Student: How does this starting nanobody sit on its target, a metal-sulfur cluster assembly factor from candidate phyla bacteria?

Target: MEKKTKYNFGEKHLYYKILNRVLDPELGIGVADMGLIYDVKVDKKGFAHVVMTLTSMGCPLAPDIAADIDSIMRTTKGVKDVDIEVVWDPPWTPDKMKPEIKEMLFGC

Nanobody: QVQLQESGGGLVQAGGSLRLSCAASGQTSSGFPMGWFRQAPGKEREFVALILGLSGNTYYADSVQGRFTISRDNAETTVYLQMNSLKPEDTAVYYCAAYVRADGDSLGVYTYWGQGTQVTVSS

In silico complex, binder last:
């Protein structure tokens, strides 16, 4: 019996493309392609909960990234309010990047 | 603590242009996202345009793409919406929004709204 993950987010997720409009400021890569978004859930009342991480705990631009994510989520139909949760477990690793992006940055 | 004041609304014929302005005052660190929403009578408020804080990237609703342009002044305290090729369907009250980080080290975001400016497009 395989373990189920706590989070469910990937390229087929409804919000993947729009979240990629928010760029990681150091690499200029979309936050979804970077693997920084762990989960997005929107309830029937339009309350969006975004679970994300950062490449390091000391990122000085974390509040600015969160504000950009908050604002872009509110552009989507059905989203009326947004809560951003930053988590450190599981920790981010380069393996969370979209494979094509990881290969481009680090080679085969 | 942030106050938003819209201006530039009015009556215009279809095919015409208007430019809306939204001035932010109070506590205004530069680099926060700002945008425009609109609400026509009997309809829900809908997204129009957004300019992101970090990159300055812009994003538009499909209904206005190619006709409307959002921009920001150099001080980043005033946002503009240039509306070209206006249609009667663009008639609405236009609201400015700002997404301002909470004070301190918090990752909280406060949403501030202006009081709105009327745009009326006649045929």

Tutor: Mostly against the target's helical stretch from L61 to T75. Numbering each chain sequentially, the binder's CDR2 residues L50, L52, L54 and Y59 cover target V22, I65, I72 and their neighbors, while the backbone at binder G53 and L54 hydrogen-bonds to target D68. CDR1 and CDR3 lie around target A67 and S71, and binder R101 forms a salt bridge with target D64. All structures and binding outcomes here are computed, not measured.

Student: What does L52R do in CDR2?

Tutor: It is predicted to bind far worse. The leucine rests against target V22 and D68, whereas the variant finds no reliable pose. Arginine could in principle pair with D68, but is probably too long and polar for this spot.

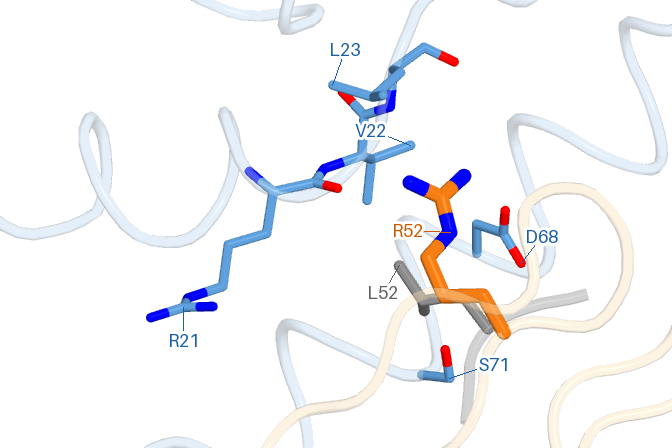
L52R laid onto the earlier pose near target V22 and D68, with the old side chain gray, the new orange and target residues blue. In every panel, a dashed line is a polar contact in that particular model; the text goes by what most predictions agree on, which may be fewer bonds.

Student: And Y99F/G104P in CDR3?

Tutor: The pair is predicted to improve binding greatly and becomes the working design. Either ring at binder 99 lies against target S71 and R74, and neither residue at 104 makes lasting contact. Proline may stiffen the loop, but the contacts don't explain the gain, and neither edit can take sole credit.

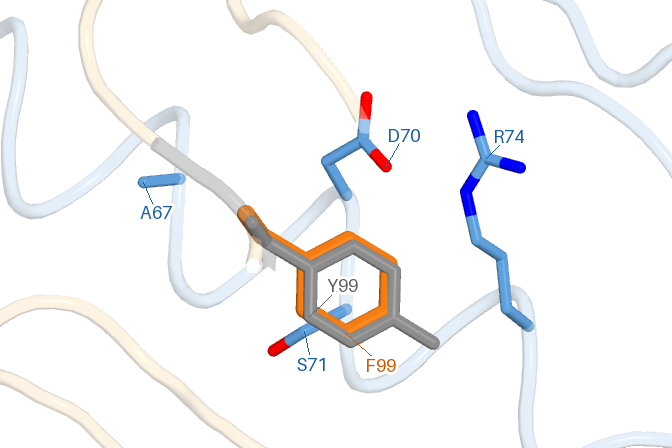
Y99F beside target S71 and R74.

Student: What about G31N in CDR1?

Tutor: This is predicted to impair binding, so G31 stays. The glycine has no stable target contact, and asparagine only grazes target D64, which leaves the cause unclear.

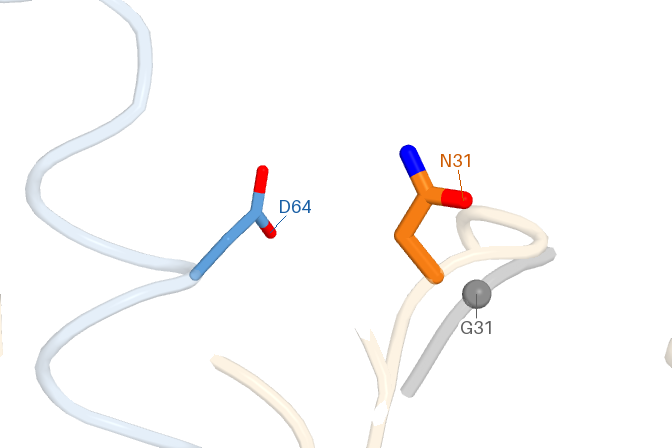
G31N near target D64.

Student: How does L50G/L54Y/Y59L fare?

Tutor: It is predicted to bind much worse, with no dependable pose. In the working design, binder L50 covers target S71, I72 and T75, L54 lies against P25, D64, I65 and D68, and Y59 meets R21 and I72. Removing one side chain, enlarging another and shrinking the third plausibly spoils CDR2's fit.

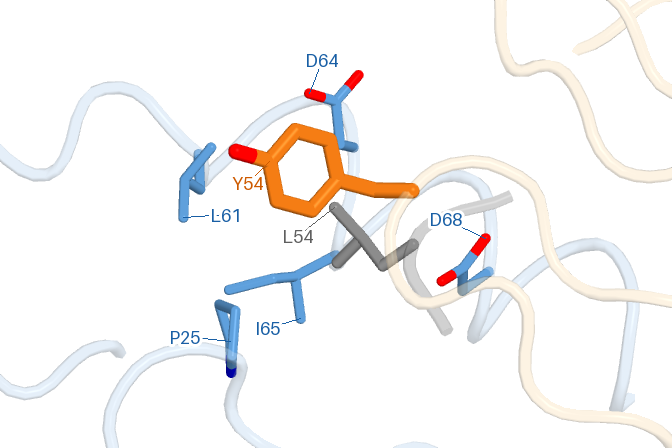
L54Y among target P25, D64, I65 and D68.

Student: And L50H/L52R?

Tutor: Again the variant is predicted to impair binding severely, and its placement is uncertain. Polar groups replace the leucines covering target V22 and I72. Since L52R alone already unsettles the pose, this says little about histidine.

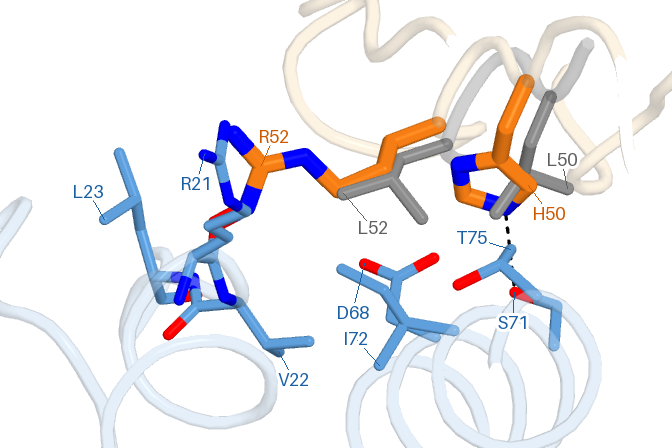
L50H and L52R near target V22, D68, S71 and I72.

Student: What happens with G31N/R101P/L107V?

Tutor: It is predicted to bind better, and all three edits enter the working design. Binder P101 keeps the arginine's contact with target P63 and adds A67. Where L107 only brushes target V86, valine nestles against A62, A66, I84 and V86. N31 again skims D64. Because G31N is unfavorable alone, the compact, nonpolar CDR3 replacements are the likelier source of the gain.

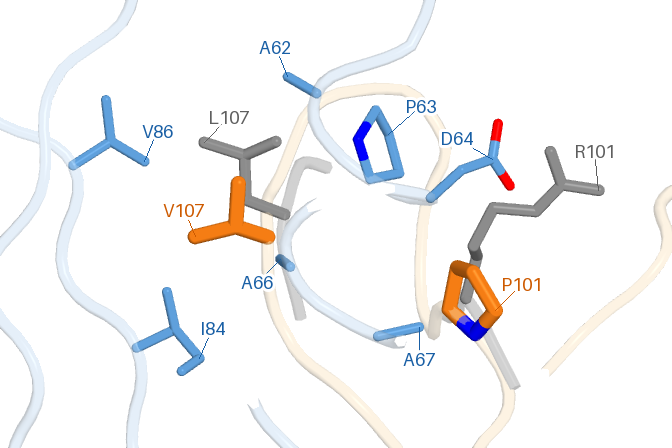
R101P and L107V against target A62, P63, A66, A67, I84 and V86.

Student: What about S30G/F99Y/P101R?

Tutor: That combination is predicted to bind far worse. Binder 30 loses its hydrogen bond to target D64, while 99 keeps the same partners. R101 gains a salt bridge to D64 but gives up A67. A new charge pair does not guarantee a gain, though the blame can't be pinned on one edit.

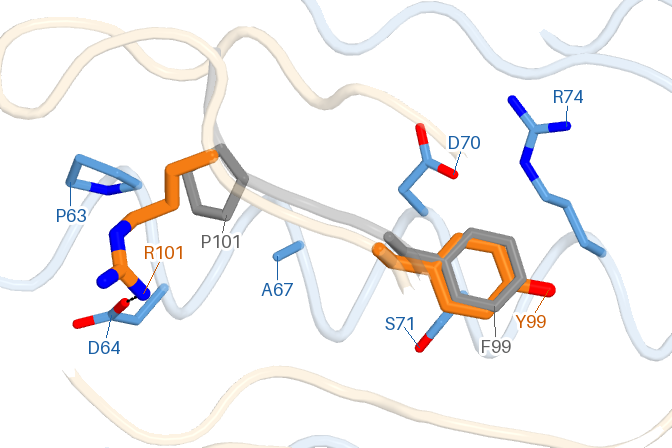
F99Y and P101R near target P63, D64, A67, S71 and R74.

Student: And L50I/L52F/Y59R in CDR2?

Tutor: These are predicted to impair binding sharply. Binder I50 loses target I72, and F52 trades V22 for I72. Y59's hydrogen bond to the backbone of target R21 disappears; arginine reaches I18 and hydrogen-bonds to T75, but brings its positive charge close to R21. Binder L54 also loses its backbone bond to D68, and V107 its contact with I84, suggesting that the disturbance spreads.

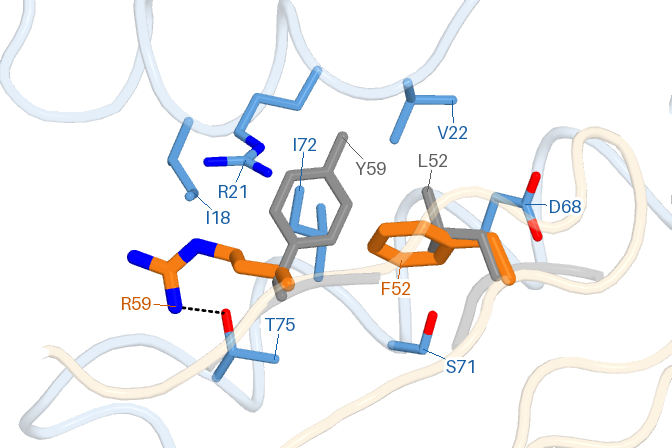
L52F and Y59R near target R21, V22, D68, I72 and T75.

Student: What does Y110R do in CDR3?

Tutor: It is predicted to improve binding, so the working design takes it on. Neither side chain touches the target consistently. The effect may come through loop shape or overall charge, but the contacts offer no explanation.

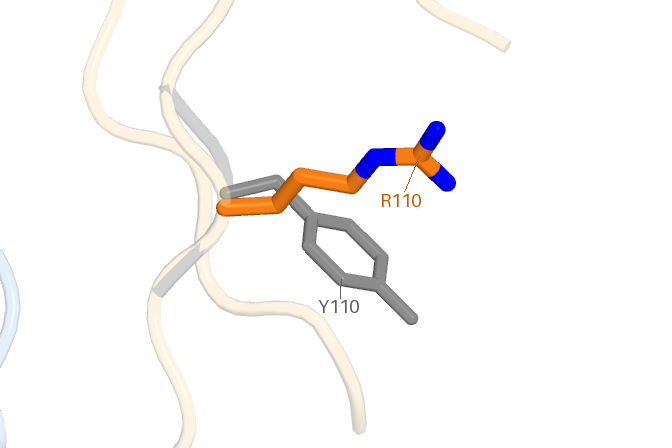
Y110R, with no target residue close enough to draw.

Student: And G108N nearby?

Tutor: Predicted binding is about the same, and G108 stays. Neither residue holds a target contact, so the added amide apparently has little to gain or disturb.

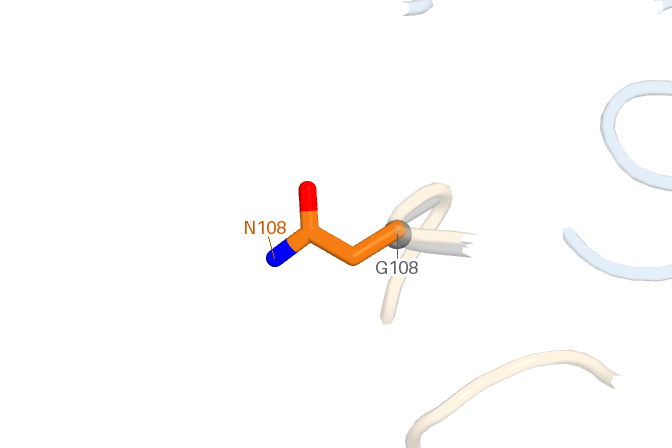
G108N, with no target residue in range.

Student: How about S30A/S55F?

Tutor: The pair is predicted to bind much as before and isn't kept. Binder 30 loses a faint touch on target D64. At 55 in CDR2, serine skims target D68, while phenylalanine lies against L23 and P25. That extra nonpolar contact brings no net benefit here.

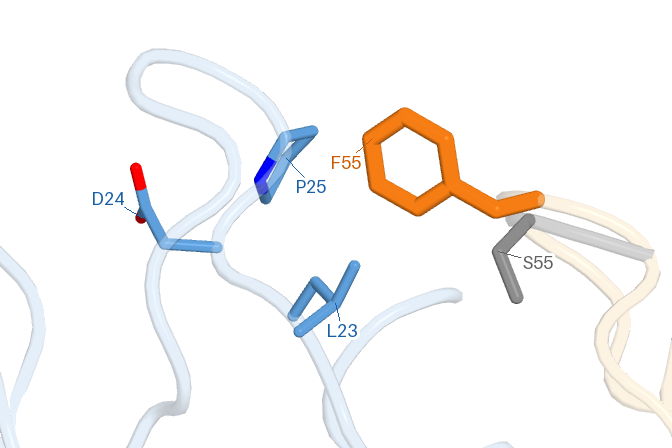
S55F beside target L23 and P25.

Student: What does N31L change?

Tutor: Predicted binding hardly moves, so N31 remains. Both side chains just graze target D64, which suggests that polarity matters little here. Binder V107 also slips off target I84 without evident cost.

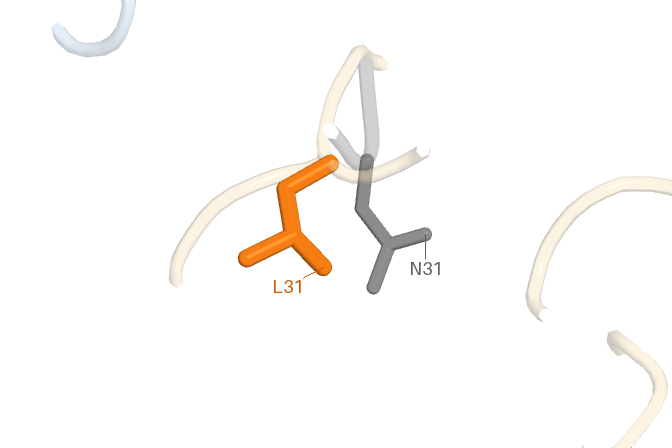
N31L, with no target residue near enough to show.

Student: And P104A?

Tutor: It is predicted to bind about equally, and P104 is retained. Both residues only brush target P63. If proline stiffens this loop, the working design doesn't seem to depend on it.

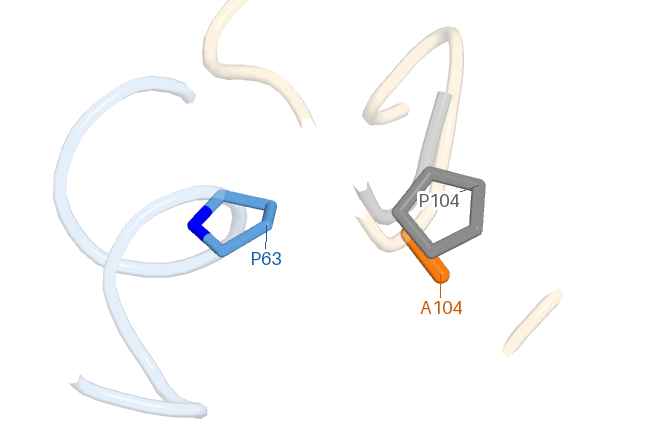
P104A near target P63.

Student: What about P33L/D103E/V107I?

Tutor: This variant is predicted to bind far worse and has no trustworthy pose. Binder P33 in CDR1 sits against target A67, D68 and S71, V107 fits against A62, A66, I84 and V86, and D103 skims P63. Every replacement is larger, so crowding is plausible, but the culprit is unresolved.

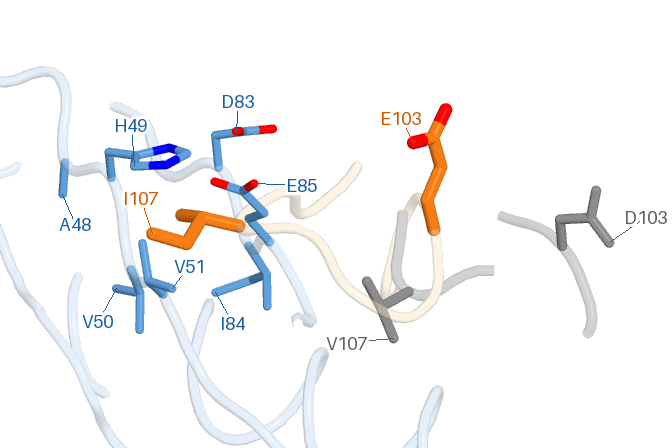
D103E and V107I laid onto the earlier pose, with target residues including V50, V51, I84 and E85.

Student: What does F99Y do alone?

Tutor: It leaves predicted binding essentially unchanged, and F99 stays. Both rings meet target S71 and R74. The hydroxyl seems unimportant in this setting, so the loss with S30G/F99Y/P101R more likely comes from the other edits.

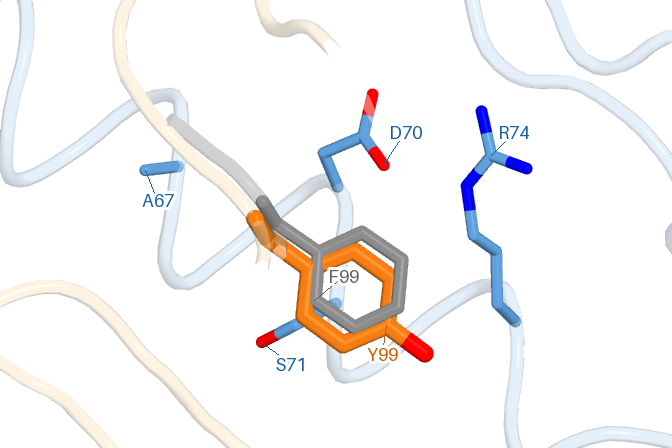
F99Y alongside target S71 and R74.

Student: And V107N?

Tutor: It is predicted to bind about as well, and isn't adopted. Asparagine keeps target V86 but loses A62, A66 and I84, while binder T111 gains contact with target R74. That may compensate, or valine's packing may matter less than it appears to.

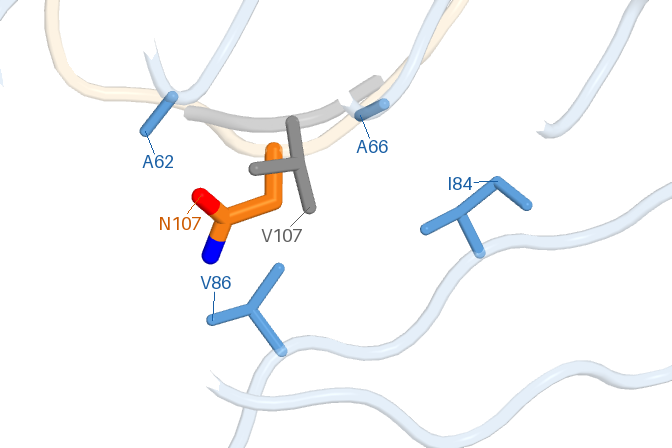
V107N near target A62, A66, I84 and V86.

Student: Which design comes out best?

Tutor: The one carrying G31N/Y99F/R101P/G104P/L107V/Y110R. It is predicted to bind far better than the start, with a confidently modelled interface.

Final sequence: QVQLQESGGGLVQAGGSLRLSCAASGQTSSNFPMGWFRQAPGKEREFVALILGLSGNTYYADSVQGRFTISRDNAETTVYLQMNSLKPEDTAVYYCAAFVPADPDSVGVRTYWGQGTQVTVSS

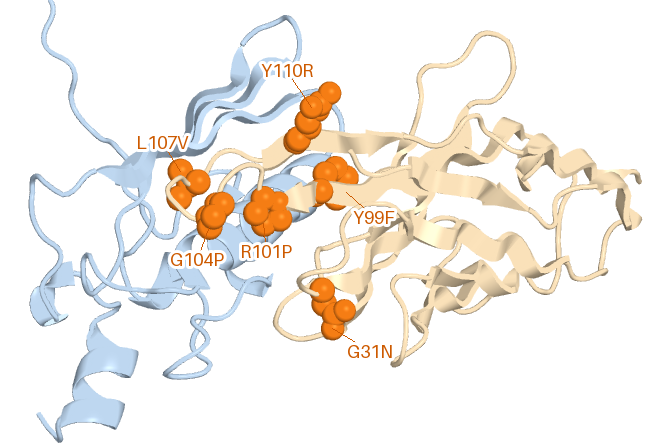
The final complex, with the target pale blue, the binder pale orange and the changed side chains as orange spheres.

Student: So what does this target want from a binder?

Tutor: The predictions favor keeping CDR2 intact: leucines at binder 50, 52 and 54 over target I72, V22 and I65, backbone hydrogen bonds to D68, and Y59 against R21. Binder P33 lies on the same helical surface, while framework F47 meets target T75 and E44 pairs with K80.

In CDR3, they favor either phenylalanine or tyrosine at 99 against target S71 and R74, and compact residues at 101 and 107, though proline and valine arrive together and asparagine also serves at 107. Arginine at 110 helps for unclear reasons, while 104 and 108 tolerate the replacements tried.

They argue against arginine at binder 52. With less certainty, since those edits come in groups, they also discourage reshaping the other CDR2 contacts, enlarging 33, 103 and 107 together, or giving up P101 for a salt bridge to target D64.